The target is a DUF4298 domain-containing protein from Novacetimonas.

Target sequence: MSSLDETFEQMQQFNRSLEEFSDVLSSTLVELTRFHDEAMAAWDNDQSSMRYNASWQELSEALNLWSTQDAPAYREFIAEKLAILEEYMEAGQ

Starting antibody Fv, with heavy (H:) and light (L:) chains each numbered sequentially: VH: QVQLKQSGPGLVQPSQSLSITCTVSGFSLTNYNVHWVRQSPGKGLEWLGVIQADGSTTYNTPFTSRLSINKDNSKSQVFFKMNSLQSNDTAIYYCARSIPSGRYWLDYWGQGTLVTVSA VL: DILLTQSPVILSVSPGERVSFSCRASQSIIEYLHWYQQRTNGSPRLLIKYADDLLSGIPSRFSGSGSGTDFTLSINSVESEDIADYYCQQANQSPLTFGAGTKLELK

Predicted starting complex, target first:
């Protein structure tokens, strides 16, 4: 039972760490968006600024998708597995 | 200093086209995006589309078949055209500005053009 | 499309009171939410960008907060010039969408 207890604890810690990372990523993404806005406002639109903006839009979209959809889905998946494992551990009592 | 001034007809017959010109001052159309938003009692504020600083356009899906946005950078004018108007297109139509980023906040708005489509 | 639900429909308050406007998104929009004021016969006026960034020239009695799905606009001491409709708008994804608005009136 100690290896199952350890597995449960490590999965819990993984899920907490994922949540903390997701929160920091979301707040940082917004901060980067503000700096990008200021850069675009200051830059006379040319081919370099358009490439910079297009590259940022691709990166920003990928990070946004991960933060709003992928990470929450994986956290929910882990939470479901933790609940099943907890029930199994209780039943073996 | 930043201004968006709108012109265009107020009364439109059913099935006709709507044209509105948004004339901007205090900024360059090569550095800013111009959006179109309408406001009606039934649907509230509804985003119609954007013409970007680089000239590319994106339209809200229900309007893609009948909406055209163009501009003339040298004249500081943006042209909004919508075909096949019906009574439920009665609304105030606005042009509004954003920086050319993807998280659009609309910082300056035109005065609005009331469009009434007679039944 | 992301649905923004604003509540209440109408807020009636006395001058000097604190008031709060709620906006709830149908999915997470991080902090990509903007607030607008619209006075009678006026165009929308941007108050706050990115949930909490007050625009230059907007009185400091206005503030915004929230992230994810729940957002709040606050006026800490309502003045008569604040009589208006207030709208939230998301910029997390295309198409841009707006809430139905909250009307602020003074008693």
């Amino acid at each position: 039972m100690s290896s199952l207890d350890e597995t449960f604890e490590q999965m819990q810690q993984f899920n907490r760490s994922l949540e903390e990372f997701s929160d920091v990523l979301s707040s940082t993404l917004v901060e980067l968006t503000r700096f990008h806005d200021e850069a675009m406002a200051a830059w006379d639109n040319d081919q370099s600024s358009m490439r910079y903006n297009a590259s940022w839009q691709e990166l920003s979209e990928a990070l946004n998708l991960w933060s709003t959809q992928d990470a929450p889905a994986y956290r929910e998946f882990i939470a479901e597995k933790l609940a099943i494992l907890e029930e199994y551990m209780e039943a073996g009592q | 200093q930043v201004q968006l001034k709108q012109s265009g007809p107020g009364l439109v017959q059913p099935s006709q086209s709507l044209s509105i010109t948004c004339t901007v001052s205090g900024f360059s159309l090569t550095n800013y995006n111009v959006h179109w938003v309408r406001q009606s009692p039934g649907k509230g504020l509804e985003w119609l589309g954007v013409i970007q600083a680089d000239g590319s356009t994106t339209y809200n899906t229900p309007f893609t078949s009948r909406l055209s946005i163009n501009k003339d950078n040298s004249k500081s004018q943006v042209f909004f055209k919508m075909n096949s108007l019906q009574s439920n297109d009665t609304a105030i139509y606005y042009c509004a500005r954003s920086i050319p980023s993807g998280r659009y906040w609309l910082d300056y708005w035109g005065q609005g053009t009331l469009v009434t489509v007679s039944a | 499309d992301i649905l923004l639900t604003q509540s209440p429909v109408i807020l009636s308050v006395s001058p000097g009171e604190r008031v709060s406007f709620s906006c709830r998104a149908s999915q997470s929009i991080i902090e990509y939410l903007h607030w607008y004021q619209q006075r009678t016969n006026g165009s929308p006026r941007l108050l706050i960008k990115y949930a909490d960034d007050l625009l230059s020239g907007i009185p400091s009695r206005f503030s915004g907060s929230g992230s994810g799905t729940d957002f709040t606009l606050s006026i800490n001491s309502v003045e008569s010039e604040d009589i208006a409709d207030y709208y939230c708008q998301q910029a997390n994804q295309s198409p841009l969408t707006f809430g139905a608005g909250t009307k602020l009136e003074l008693k």

All structures and binding effects here are computed, not measured, and may be mistaken.

The first candidate, L:E31F, underperforms the starting design in predicted binding. In CDR-L1, L:Glu31 rests against the target's Val30 and forms a salt bridge with its Arg34. Phenylalanine trades that bridge for packing across Leu29, Val30 and Thr33. Elsewhere, L:Ile30 shifts from the target's Ser26 to Asn64, L:Tyr32 gains a hydrogen bond to Asn64, and H:Arg103 loses its contacts with Thr33 and Ser60. The cost may lie in this wider rearrangement. The starting sequence remains the working design.

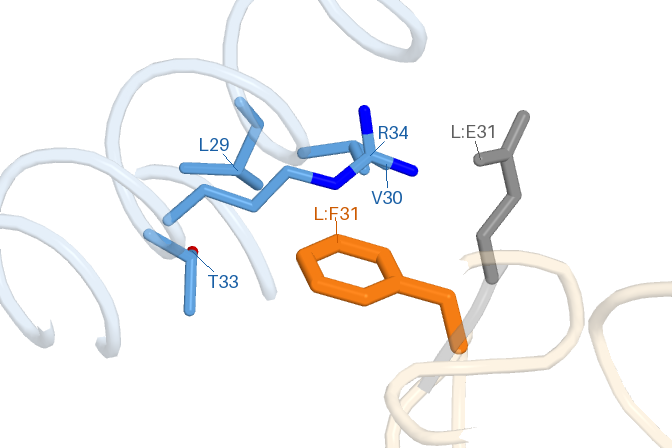
L:E31F beside target Leu29, Val30, Thr33 and Arg34, with the old side chain gray, the new one orange and target residues blue. Dashes in these pictures mark polar contacts in a single prediction; the text counts only contacts that most of the models share.

The second candidate pairs H:G102T with L:D53Y, which I read as a large loss for predicted binding. H:Gly102 in CDR-H3 only grazes the target's Gln57, while L:Asp53 in CDR-L2 forms a salt bridge with its Arg34. The variant cannot be placed reliably on the target. Threonine allows fewer backbone shapes than glycine, and tyrosine removes a charge, so either mutation could be responsible.

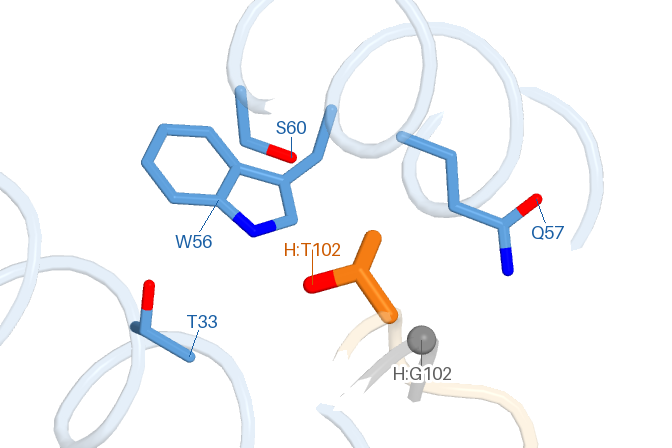
H:G102T with target Thr33, Trp56, Gln57 and Ser60.

Together, H:N31G, H:A53F and L:Y50D make a strongly affinity-reducing change in the model. H:Asn31 hydrogen-bonds to the backbone of the target's Asn45, a loop residue that H:Ala53 brushes. L:Tyr50 lies against the target's Thr33, Arg34 and Asp37, hydrogen-bonding to the last two. No dependable complex emerges. Replacing that ring with a carboxylate near Asp37 is plausibly harmful, though its effect is not isolated.

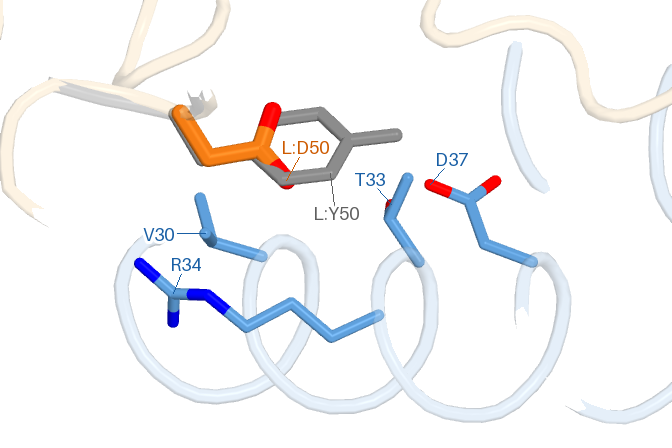
L:Y50D laid onto the working design's pose, with target Val30, Thr33, Arg34 and Asp37.

The candidate carrying H:A53G and L:Y32E is predicted to be sharply affinity-lowering. H:Ala53 has little contact to lose, whereas L:Tyr32 covers the target's Val30 and Thr33 and hydrogen-bonds to the latter. The new contacts are uncertain, but a charged glutamate would probably suit this partly nonpolar helix face less well than a ring does.

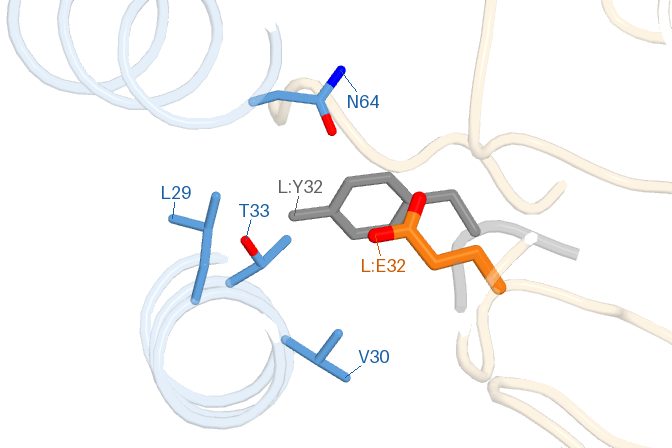
L:Y32E with target Leu29, Val30, Thr33 and Asn64.

With L:Y50F and L:D53W, computed binding trails far behind that of the working design. Phenylalanine lacks the hydroxyl with which L:Tyr50 can bond to the target's Asp37, and tryptophan cannot reproduce the salt bridge from L:Asp53 to Arg34. Without a trustworthy structure, we can only infer that this charged patch prefers polar partners.

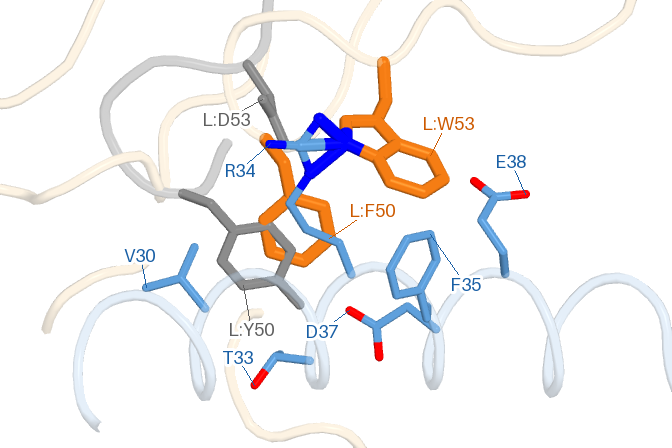
L:Y50F and L:D53W near target Thr33, Arg34, Asp37 and Glu38.

Here is the call for H:N31R, H:S101D and L:E31Y: predicted binding is far down. The original residues supply, respectively, hydrogen bonds to the target's Asn45 and Asp37 and a salt bridge to its Arg34. The variant's position is unresolved. H:Asp101 might repel Asp37, but all three mutations remain suspects.

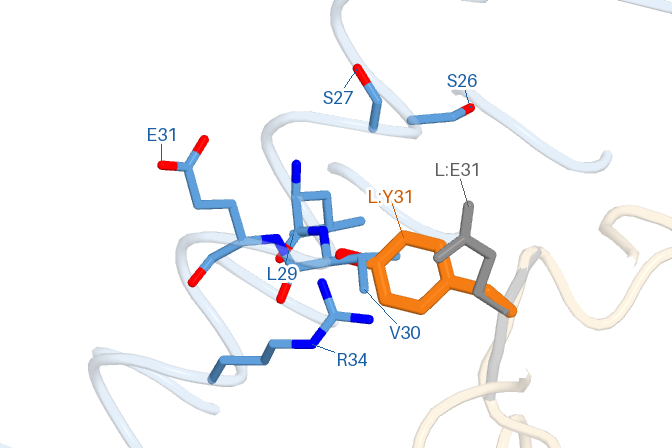
L:E31Y overlaid on the working design's pose, near target Leu29, Val30 and Arg34.

The candidate combining H:I99F, L:E31K and L:Y32F outperforms the working design in predicted binding. H:Ile99 touches the target's Asp37, and the larger phenylalanine also reaches Ala41. L:Phe32 gives up the hydrogen bond to the target's Thr33 but adds Leu29 to its packing against Val30 and Thr33. L:Lys31 still touches Val30, although it puts a positive charge beside Arg34. H:Trp105 loses its packing against Asp37, and L:Tyr50 its backbone hydrogen bond with Arg34. Broader nonpolar contact may help offset these losses. All three mutations enter the working design.

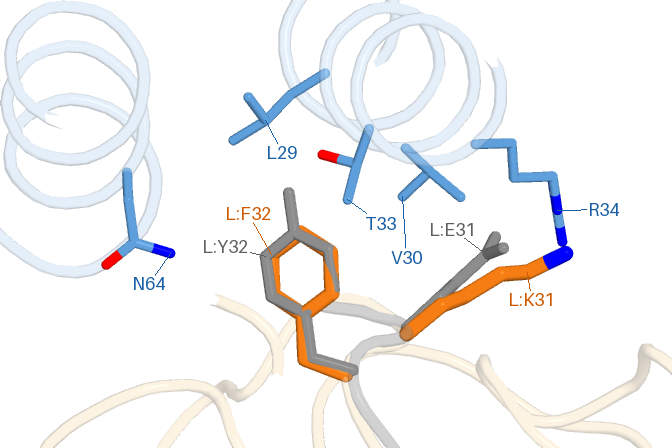
L:Y32F and L:E31K with target Leu29, Val30, Thr33, Arg34 and Asn64.

As I see it, the reversion L:K31E is a loss for predicted binding. Glutamate keeps the contact with the target's Val30 and restores the salt bridge to Arg34, and L:Tyr50 regains its backbone hydrogen bond. These contacts look favorable and do not explain the result. Still, this single mutation shows that the model prefers lysine to glutamate here, so L:Lys31 stays.

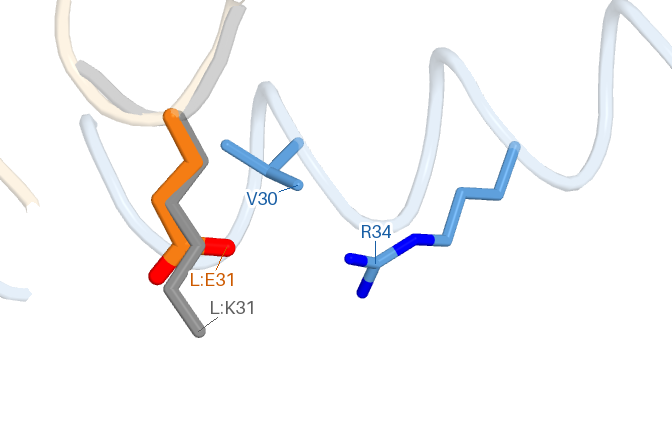
L:K31E with target Val30 and Arg34.

In the modelled complex, L:D53W alone is an affinity-reducing change. L:Asp53 both lies against the target's Arg34 and pairs with its charge. Tryptophan keeps the packing and extends to Glu38, but loses the salt bridge. At this position, a complementary charge seems worth more than extra surface.

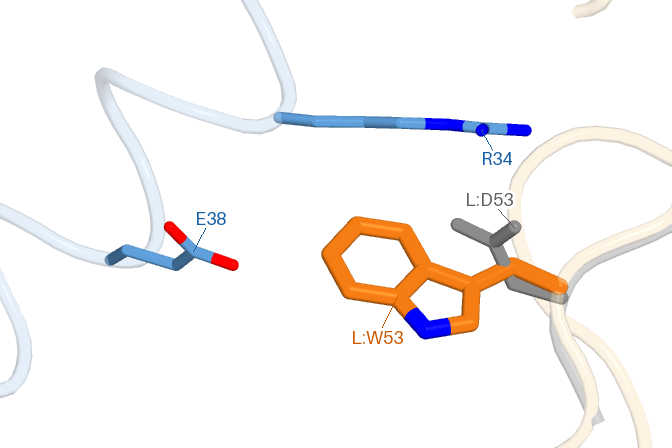
L:D53W with target Arg34 and Glu38.

The candidate with H:N31S, L:I30F and L:Y50P is classed as strongly affinity-lowering by the prediction. In the working design, H:Asn31 scarcely reaches the target's Asn45, L:Ile30 sits against Ser26 and Thr68, and L:Tyr50 spans Thr33, Arg34 and Asp37. No credible arrangement is found for the variant. Proline removes both ring and hydroxyl, and phenylalanine may crowd its site, but these effects cannot be separated.

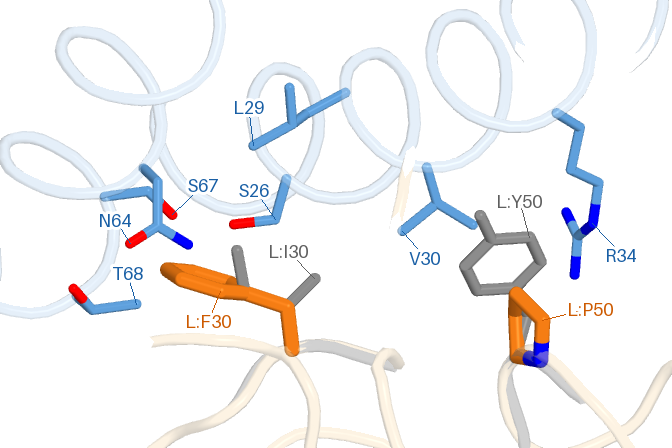
L:I30F and L:Y50P laid onto the working design's pose, near target Ser26, Val30, Arg34 and Thr68.

Expected binding with H:T30Y, L:K31E and L:N92D falls far short of the working design's. Yet H:Tyr30 keeps the backbone hydrogen bond to the target's Asn45, L:Asp92 in CDR-L3 keeps the hydrogen bond to Asn64, and L:Glu31 recovers the bridge to Arg34. The contacts leave the drop unexplained. Because it exceeds that of L:K31E alone, at least one of the other mutations probably adds a cost.

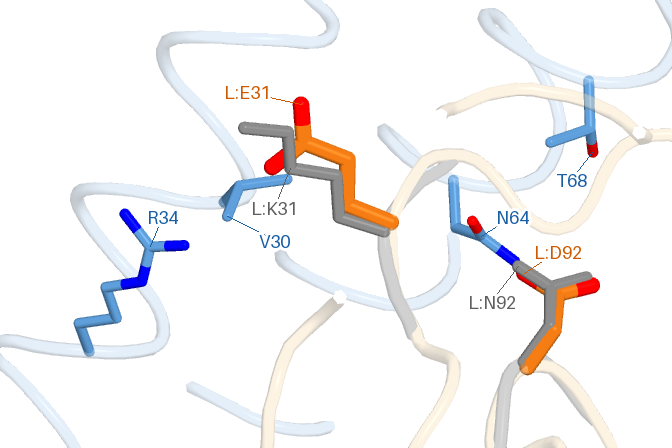
L:K31E and L:N92D with target Val30, Arg34, Asn64 and Thr68.

For L:K31L with L:N92F, the call is that predicted binding is steeply down. Leucine removes the charge from a residue touching the target's Val30, and phenylalanine cannot make the side-chain hydrogen bond that L:Asn92 offers Asn64. The new geometry is unreliable, so lost polarity is only a possible cause.

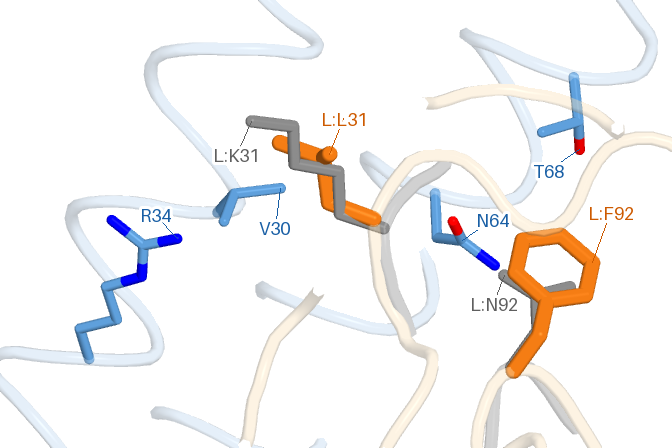
L:N92F and L:K31L with target Val30, Arg34, Asn64 and Thr68.

The H:R103K and L:F32K candidate is predicted to underperform the working design by a wide margin. H:Arg103 contacts the target's Thr33 and Asn64 and hydrogen-bonds to Ser60, while L:Phe32 covers Leu29, Val30 and Thr33. Neither lysine can be located with confidence. One may miss arginine's reach, and the other may force a charge onto a largely nonpolar patch.

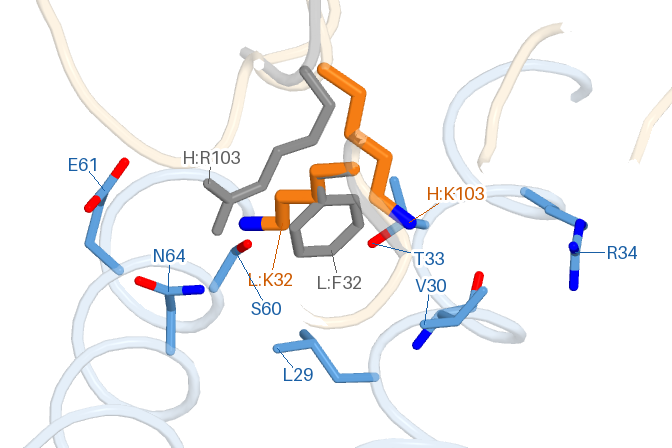
H:R103K and L:F32K overlaid on the working design's pose, near target Leu29, Val30, Thr33, Ser60 and Asn64.

I take H:T30E, L:K31R and L:N92I together as a loss for modelled binding. H:Glu30 retains the backbone bond to the target's Asn45, and L:Arg31, like lysine, touches Val30 close to Arg34. L:Ile92 replaces the hydrogen bond to Asn64 with simple packing. That lost bond is the most visible difference, though not a proven cause.

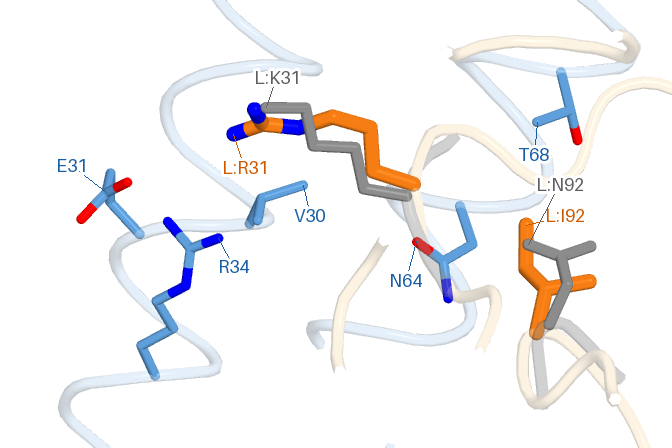
L:K31R and L:N92I near target Val30, Arg34, Asn64 and Thr68.

H:F99L with H:P100E is an affinity-enhancing change in the computed complex. Leucine preserves phenylalanine's contacts with the target's Asp37 and Ala41. H:Pro100 makes backbone hydrogen bonds with the target's Asn53 and Gln57; glutamate keeps the first, loses the second and adds a hydrogen bond to Asn45. Neighboring H:Ser101 now settles against Asp37 and Met40. The gain may reflect the new polar contact or a better-seated CDR-H3. Both mutations are carried forward.

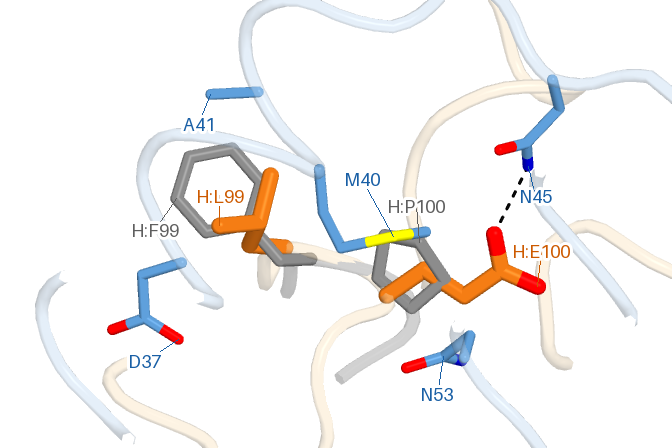
H:P100E and H:F99L with target Asp37, Met40, Ala41, Asn45 and Asn53.

Predicted binding by the L:S28L candidate surpasses that of the working design. L:Ser28 in CDR-L1 touches the target's Thr68, and leucine keeps that contact while reaching Pro72. The longer nonpolar side chain probably helps by covering part of the proline ring. The mutation is kept.

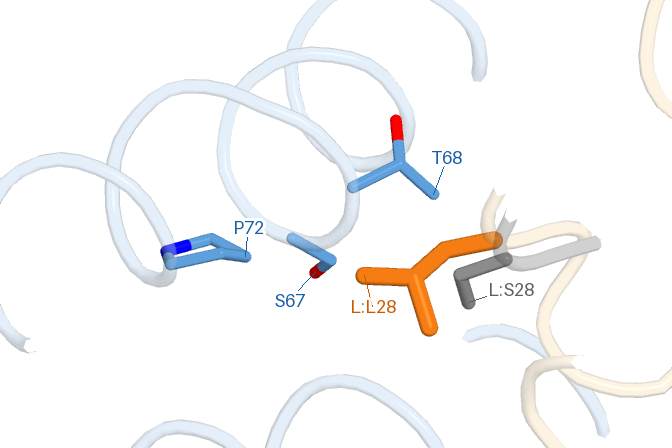
L:S28L with target Ser67, Thr68 and Pro72.

The best design overall thus carries H:I99L, H:P100E, L:S28L, L:E31K and L:Y32F. Its predicted binding is far better than that of the start, and its interface is modelled with moderate confidence.

Final sequence: VH: QVQLKQSGPGLVQPSQSLSITCTVSGFSLTNYNVHWVRQSPGKGLEWLGVIQADGSTTYNTPFTSRLSINKDNSKSQVFFKMNSLQSNDTAIYYCARSLESGRYWLDYWGQGTLVTVSA VL: DILLTQSPVILSVSPGERVSFSCRASQLIIKFLHWYQQRTNGSPRLLIKYADDLLSGIPSRFSGSGSGTDFTLSINSVESEDIADYYCQQANQSPLTFGAGTKLELK

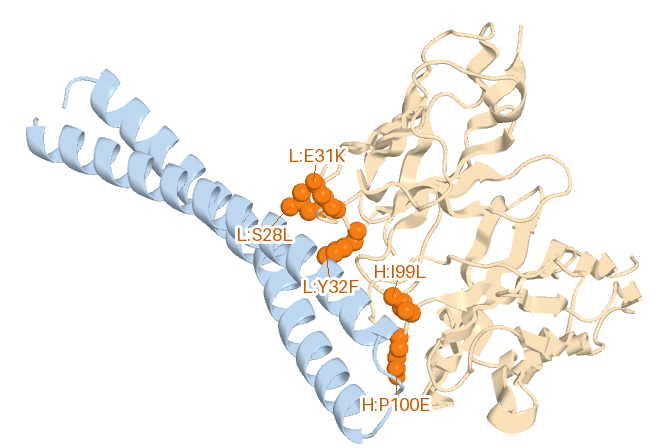
The whole final complex, with the target pale blue, the binder pale orange and side chains that differ from the start as orange spheres.

Against this target, the predictions favor nonpolar side chains along CDR-L1: L:Leu28 on the target's Thr68 and Pro72, L:Ile30 on Ser26, Asn64 and Thr68, and L:Phe32 on Leu29, Val30 and Thr33. In CDR-H3, they favor nonpolar H:Leu99 against Asp37 and Ala41, beside polar H:Glu100 reaching Asn45. Of the retained mutations, only L:S28L and L:E31K have support from single-residue comparisons, with lysine preferred even though glutamate offers a salt bridge.

The favored designs also keep a polar network. The target's Asp37 takes hydrogen bonds from H:Ser101, H:Trp105 and L:Tyr50, and its Arg34 pairs with L:Asp52 and L:Asp53. In the final model, H:Arg103 engages the target's Ser60 and Glu61, L:Asn92 bonds to Asn64, and H:Thr30 and H:Asn31 hold the loop around Asn45.

The predictions argue directly against phenylalanine or glutamate at L:31 and tryptophan at L:53. More tentatively, since these mutations come only in combinations, they discourage placing a charge at L:32, putting an acid at H:101, or replacing L:Tyr50 or L:Asn92.